Antibody recognition of a DjlA N-terminal domain-containing protein

The target is a co-chaperone DjlA N-terminal domain-containing protein from Gammaproteobacteria.

Target sequence: MRLEMLDKHLAEKIKVVSEEKRRSAVRVACELAVQICPVDLHVVDESLRQLLSGYKLSIEQVSKLERLAAQLDEEYFNLHDSQNEERELNPQALHLFSQARAVSALAFAGRDDSIESATEAIYEAASAIDDGQVLNAVFSVLSEI

Starting Fv, its heavy (HC) and light (LC) chains each numbered sequentially: VH: QVQLVQSGAEVKKPGSSVKVSCKASGYTFNNQFIHWVRQAPGQGLEWMGWINIKSGSTQYNEKFKGRVTITADKSTSTAYMELSSLRSEDTAVYYCARDDYFGFYWGQGTTVTVSS VL: DIQMTQSPSSLSASVGDRVTITCKASQNIGKYVAWYQQKPGKAPKSLISSAGRLASGVPSRFSGSGSGTDFTLTISSLQPEDFATYFCQQLYSAETTFGQGTKVEIK

A model of the two together, with the target as the first chain:
Amino acid sequence: MRLEMLDKHLAEKIKVVSEEKRRSAVRVACELAVQICPVDLHVVDESLRQLLSGYKLSIEQVSKLERLAAQLDEEYFNLHDSQNEERELNPQALHLFSQARAVSALAFAGRDDSIESATEAIYEAASAIDDGQVLNAVFSVLSEI
Amino acid sequence: QVQLVQSGAEVKKPGSSVKVSCKASGYTFNNQFIHWVRQAPGQGLEWMGWINIKSGSTQYNEKFKGRVTITADKSTSTAYMELSSLRSEDTAVYYCARDDYFGFYWGQGTTVTVSS
Amino acid sequence: DIQMTQSPSSLSASVGDRVTITCKASQNIGKYVAWYQQKPGKAPKSLISSAGRLASGVPSRFSGSGSGTDFTLTISSLQPEDFATYFCQQLYSAETTFGQGTKVEIK
């Protein structure tokens, strides 16, 4: 479980909390990632709105999000490869990477309510930018009574 | 261009310790994981552990029974691996690798020879 | 622990041959697989990420495929510089593991 690499205690806690708390943690993670790393596309805005409202995403919506994340990753690789890797920050490549993570978080969150999908959604959201903000927000939700 | 530069080769006596450095240059995205992997002569790759340079969090391969310690200096983007109670079986090339979300990018390797 | 079982452990091939190397995971790992090439005395070099994404500067004769438990690295027309050892890696768990390697030798 990749989330253990970011915070082992949080990864263990997400497994034992109620399904309602787990869904709330996923929603706050996705909302924060999309707010910090916005993608100006209808499917992203609508998917976030539906998740925050408690609606399930259709299989078609999840597939669109997965394809969009893959497309953003491909654009990242095209820039990363042409910019002499890891010598210097490429702000556009970094931005594409972050957008892909935010979209991927939505896709995992919309896929199902499993613990695996929840931990992957949180990991992707926390990878979108400074992972301290997402993890802190998730921890706060999981600590509420 | 090389983005991970490791310290030079070491010759050590059994029972001693070795500390290998790995300086990362350039930037990674939000995760700054450095892994340590060793390869004995003619053998495959053996994962030893990782550190998140940003948080200092670590995870180790249980096989080393607490003989390995991985540390980092965030201000210099340098990771360190210390292996204690050296045995002849610890003779290997020690690699650091940057985990760039999609896979590993490797340092040049550090040969450690443990002999009487 | 997720075990990665590579086959074959070695093979002999001629320049121009199609070479196929397989890697089987002990559980479903999605597409979280990377492939590396290693020449004697050198560090591993990235070839493939995400099961099928070609790394920067890697010739198009290299390709990767698979999802779930079964993964394949293919060299469509072997070149002299491709004689090396190849490793797969799972990146699904926090404790990454490698296949045992496949040595590709000249026939």

All structures and binding changes described here are computed predictions, not observations.

1. The first variant is HC Tyr101→His/LC Ala94→Ser. The tyrosine, in CDR-H3, hydrogen-bonds to target Arg2, Arg101 and Glu124 and lies against Phe97 and Tyr123; the alanine touches target Met5. The predicted effect on binding is a probable improvement, and this becomes the baseline. Histidine keeps those partners except Arg2, while serine adds a hydrogen bond to target Glu4. That bond may contribute, but the two changes cannot be separated.

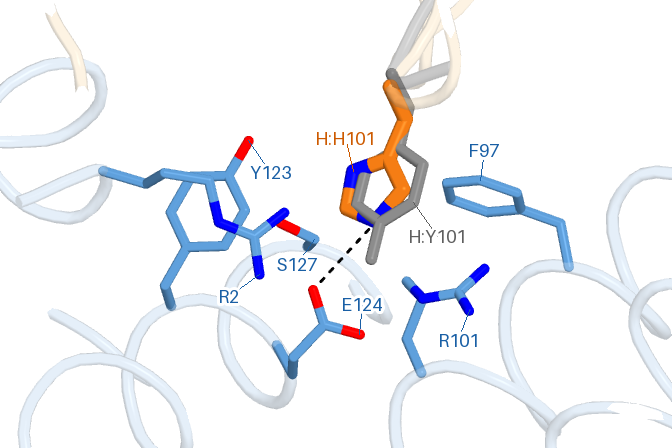
HC Tyr101→His among target Arg2, Phe97, Arg101, Tyr123 and Glu124, with the old side chain gray, the new orange and target residues blue. In every panel, a dashed line is a polar contact in that particular model; only those that persist from model to model count as bonds in the text.

2. In HC Phe29→Trp/HC Asp100→Ser/LC Ser49→Glu, the phenylalanine starts against target Leu94 and Phe97, the aspartate has no steady partner, and the framework serine grazes target Phe77. Predicted binding strength shrinks, and the baseline stands. Tryptophan additionally reaches target Ala128 and Asp130, and the other two gain nothing. Packing lost elsewhere, on target Glu4 and Tyr76, may outweigh the larger ring's reach.

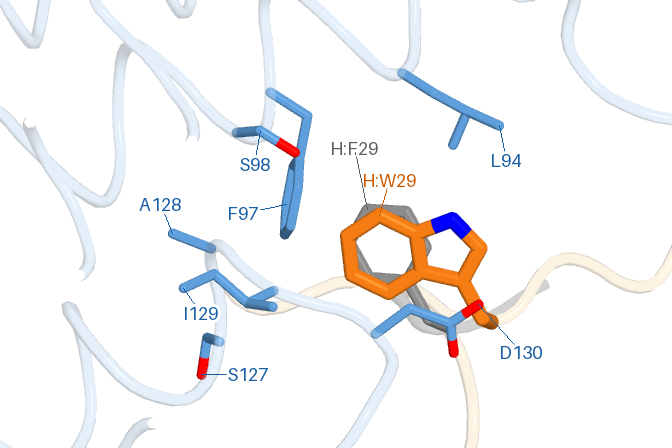
HC Phe29→Trp near target Leu94, Phe97, Ala128 and Asp130.

3. HC Thr58→Leu/LC Tyr92→Phe replaces a CDR-H2 threonine whose backbone hydrogen-bonds to target Lys8 and a CDR-L3 tyrosine that brushes target Arg2 and Glu116. Modeling suggests that the binder loses affinity, so neither change is kept. Phenylalanine makes the same faint contacts, while leucine has no lasting partner. The missing Lys8 bond is one possible cause.

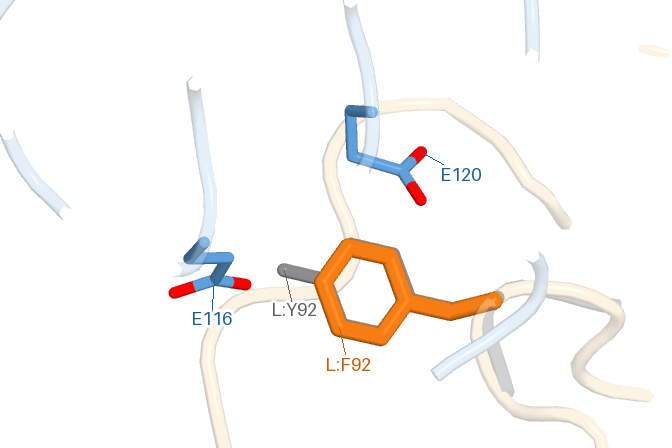
LC Tyr92→Phe beside target Glu116 and Glu120.

4. HC Asn30→Thr alters a CDR-H1 residue that hydrogen-bonds to target Tyr76 and touches Phe97. The change is predicted to be binding-neutral and is not adopted. Threonine keeps the Phe97 contact without the hydrogen bond, suggesting that this bond contributes little on balance.

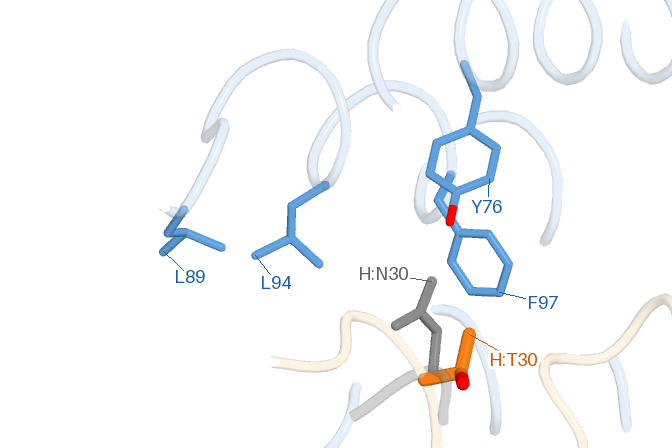
HC Asn30→Thr with target Tyr76, Leu89, Leu94 and Phe97.

5. HC Asn31→Arg changes the next CDR-H1 residue, which has no steady target contact. The modeled interface is plausibly more stable, and the change enters the baseline. Arginine lies against target Asp130 and forms a salt bridge with it. Its length and positive charge probably let an idle position engage this carboxylate.

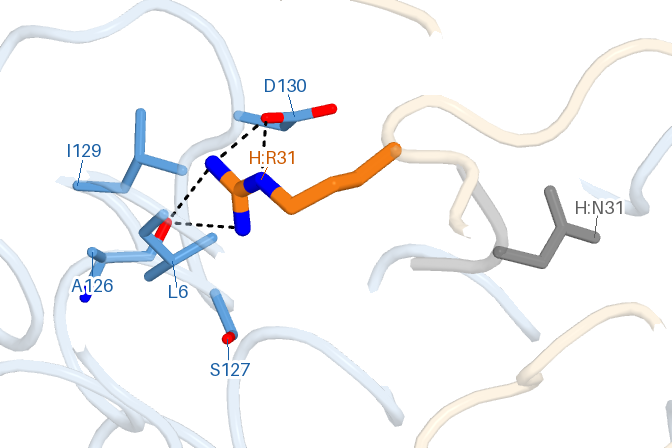
HC Asn31→Arg near target Ser127, Ile129 and Asp130, with the old binder laid onto the new pose.

6. In HC Ile53→Pro/LC Tyr32→Arg/LC Ala51→Tyr, only the CDR-L1 tyrosine starts in contact, hydrogen-bonding to target Arg2 and Glu120. This binder is predicted to stick better than the baseline, and all three changes carry forward. The arginine forms salt bridges with target Glu120 and Glu124, the new tyrosine skims target Phe108, and proline makes no steady contact. Target Arg2 gains a salt bridge to HC Asp99 and hydrogen bonds to the backbones of LC Leu91 and LC Tyr92. This network plausibly outweighs repulsion between the two arginines.

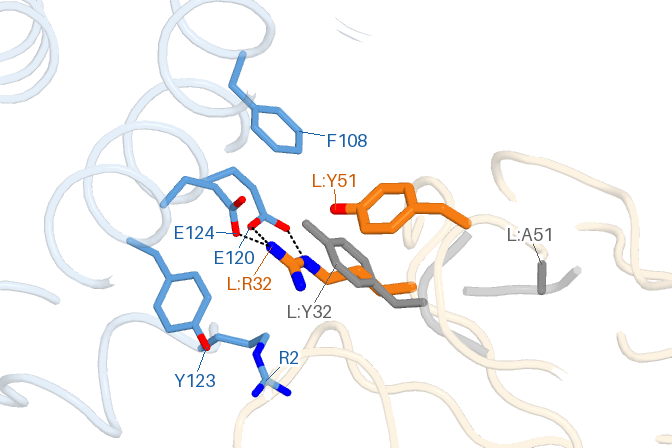
LC Tyr32→Arg/LC Ala51→Tyr with target Arg2, Phe108, Glu120 and Glu124.

7. HC Phe33→Tyr/LC Ser93→Asn replaces a ring resting on target Met5 and Leu6 and a serine grazing target Met1. The prediction is a probable impairment of binding, leaving the baseline unchanged. Tyrosine trades Leu6 for a hydrogen bond to target Tyr123, while asparagine stays marginal. HC Asp99 loses its bridge to target Arg2, and HC His101 loses target Arg101, so the added hydroxyl may disturb the neighboring polar network.

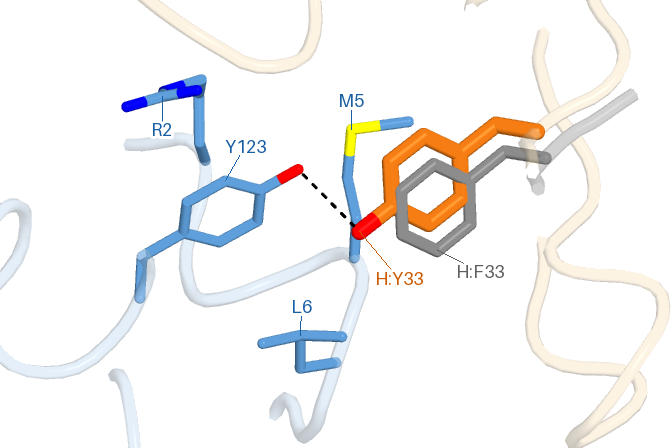
HC Phe33→Tyr among target Arg2, Met5, Leu6 and Tyr123.

8. LC Arg32→Tyr restores the starting residue in place of the arginine that bridges target Glu120 and Glu124. Computed binding strength falls, so arginine stays. Tyrosine hydrogen-bonds to target Arg2 and Glu120, but both salt bridges disappear, as does that between HC Asp99 and target Arg2. This isolated reversal suggests that a cation suits the paired glutamates better than a neutral ring.

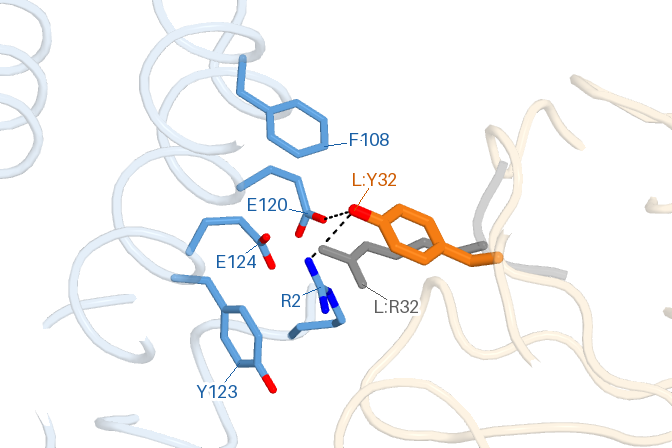
LC Arg32→Tyr facing target Arg2, Glu120 and Glu124.

9. HC Thr58→Asp revisits the residue whose backbone bonds to target Lys8. In the model the binder retains its affinity, and the baseline keeps threonine. Aspartate preserves the bond without adding a salt bridge. A main-chain contact probably gains little from side-chain charge.

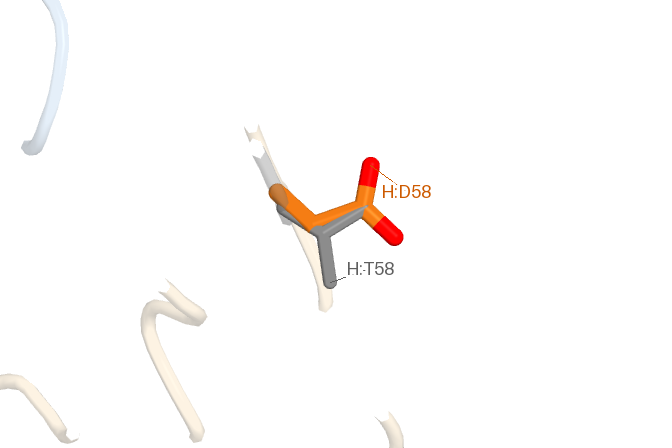
HC Thr58→Asp, with no target residue close enough to draw.

10. In HC Arg31→Glu/HC Asn52→Val/HC Asp99→Lys, the outgoing residues pair with target Asp130, the Met5 backbone and Arg2, respectively. The combination is predicted to hinder binding severely and is discarded. The variant cannot be placed reliably on the target, so its contacts are unknown. Both charge reversals would turn attraction into repulsion, and valine's side chain cannot hydrogen-bond; any of these could contribute.

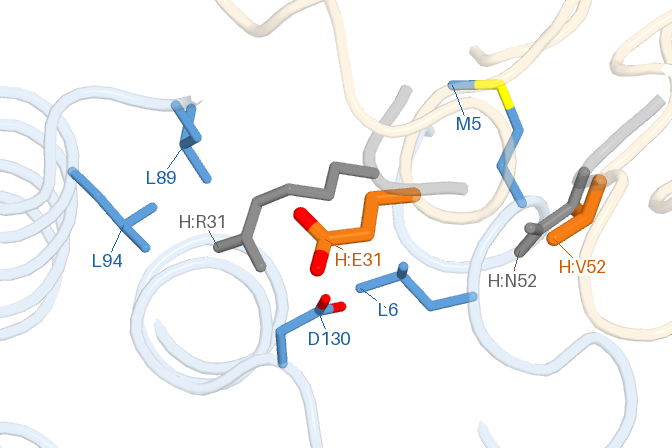
HC Arg31→Glu/HC Asn52→Val laid onto the earlier design's pose, near target Met5, Leu94 and Asp130.

11. Next comes HC His101→Arg/HC Tyr105→Thr/LC Arg32→Trp. The histidine hydrogen-bonds to target Arg101, Tyr123 and Glu124, the tyrosine brushes target Phe77, and LC Arg32 bridges target Glu120 and Glu124. The modeled interface is plausibly far less stable, and the baseline holds. The binder shifts, with neither threonine nor tryptophan in steady contact. HC Arg101 pairs with target Glu124 but sits near target Arg2 and Arg101. Repulsion there and the lost LC salt bridges are likely contributors.

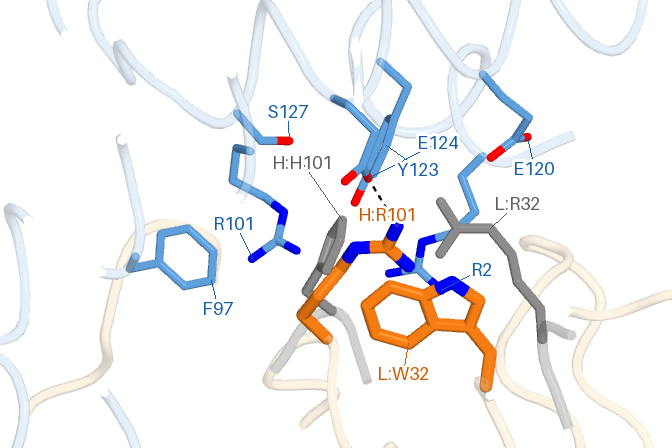
HC His101→Arg/LC Arg32→Trp with target Arg2, Arg101, Glu120 and Glu124.

12. LC Ser56→Thr adds a methyl group to a CDR-L2 residue that touches and hydrogen-bonds to target Asp81. This binder is expected to stick about as well as the baseline, which is retained. Threonine makes the same contacts, so either small hydroxyl-bearing residue appears adequate.

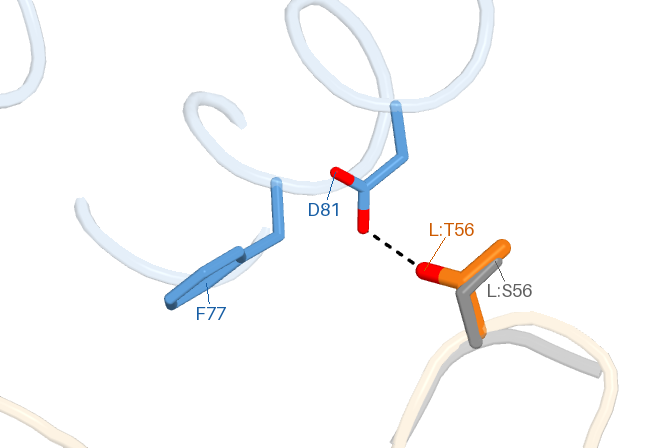
LC Ser56→Thr beside target Phe77 and Asp81.

13. HC Tyr27→Phe/HC Phe33→Ile changes two CDR-H1 rings, the first lying along target loop residues Glu85, Glu86, Glu88 and Leu89, the second on target Met5 and Leu6. For binding, the prediction is a probable wash, and neither change is kept. Phenylalanine only grazes Glu86, and isoleucine holds only Met5. The loop and Leu6 contacts therefore seem to matter little.

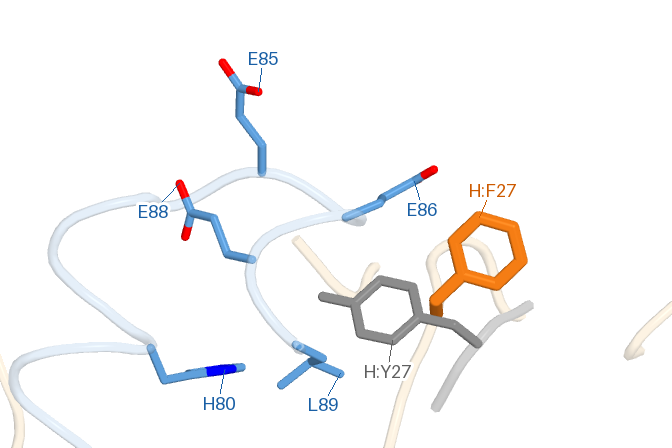
HC Tyr27→Phe near target Glu85, Glu86, Glu88 and Leu89.

14. HC Phe33→Ile/HC Phe102→Tyr/LC Ser94→Lys again replaces the ring on target Met5 and Leu6. HC Phe102 nestles among target Asp73, Phe77, Phe97 and Arg101, and the serine bonds to target Glu4 and touches Met5. Predicted binding strength declines, and the variant is set aside. Isoleucine keeps Met5, tyrosine hydrogen-bonds to Asp73 and Arg101, and lysine forms a salt bridge with Glu4 but leaves Met5. Since isoleucine is tolerated in variant 13, suspicion falls on the other two, whose polar bonds may not repay the cost of shedding water.

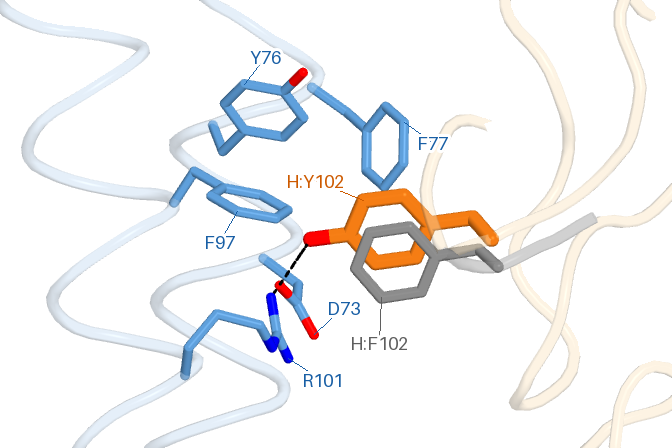
HC Phe102→Tyr among target Asp73, Tyr76, Phe77, Phe97 and Arg101.

15. HC Trp50→Leu replaces a CDR-H2 indole spanning target Glu4, Met5 and Lys8. Modeling suggests a loss of affinity, so tryptophan remains. Leucine reaches only Met5, and the hydrogen bonds from HC Asn52 and HC Thr58 vanish, although HC Gln59 gains one. The broad ring probably both covers this helix and positions its neighbors.

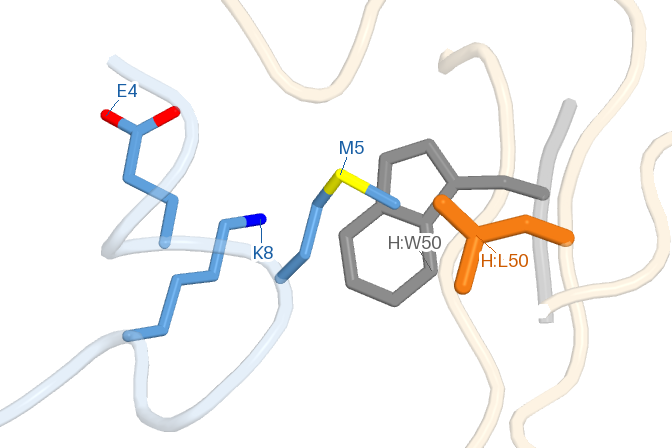
HC Trp50→Leu against target Glu4, Met5 and Lys8.

The best design is variant 6, predicted to bind far better than the start, with a confidently modeled interface. It carries HC Asn31→Arg/HC Ile53→Pro/HC Tyr101→His/LC Tyr32→Arg/LC Ala51→Tyr/LC Ala94→Ser.

Final sequence: VH: QVQLVQSGAEVKKPGSSVKVSCKASGYTFNRQFIHWVRQAPGQGLEWMGWINPKSGSTQYNEKFKGRVTITADKSTSTAYMELSSLRSEDTAVYYCARDDHFGFYWGQGTTVTVSS VL: DIQMTQSPSSLSASVGDRVTITCKASQNIGKRVAWYQQKPGKAPKSLISSYGRLASGVPSRFSGSGSGTDFTLTISSLQPEDFATYFCQQLYSSETTFGQGTKVEIK

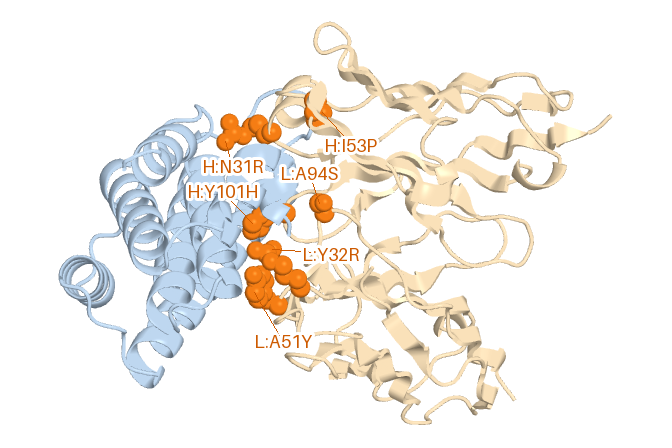
The final complex, with the target pale blue, the binder pale orange and side chains that differ from the start as orange spheres.

Against this target, the predictions favor locally matched charges: arginine at HC 31 for target Asp130, and arginine at LC 32 for target Glu120 and Glu124. They also favor a broad aromatic at HC 50 over the target's Met5 helix. Single changes support all three. Less direct evidence favors aspartate at HC 99 for target Arg2, histidine at HC 101 among mixed charges, phenylalanine at HC 102 against target Phe77 and Phe97, and serine at LC 94 for target Glu4.

HC 27, HC 30 and LC 56 appear to tolerate modest changes, and HC 33 accepts a smaller nonpolar residue. The predictions discourage reversing paired charges or shrinking HC Trp50 and, more tentatively, placing a cation at HC 101 or adding hydroxyls to HC Phe33 and HC Phe102.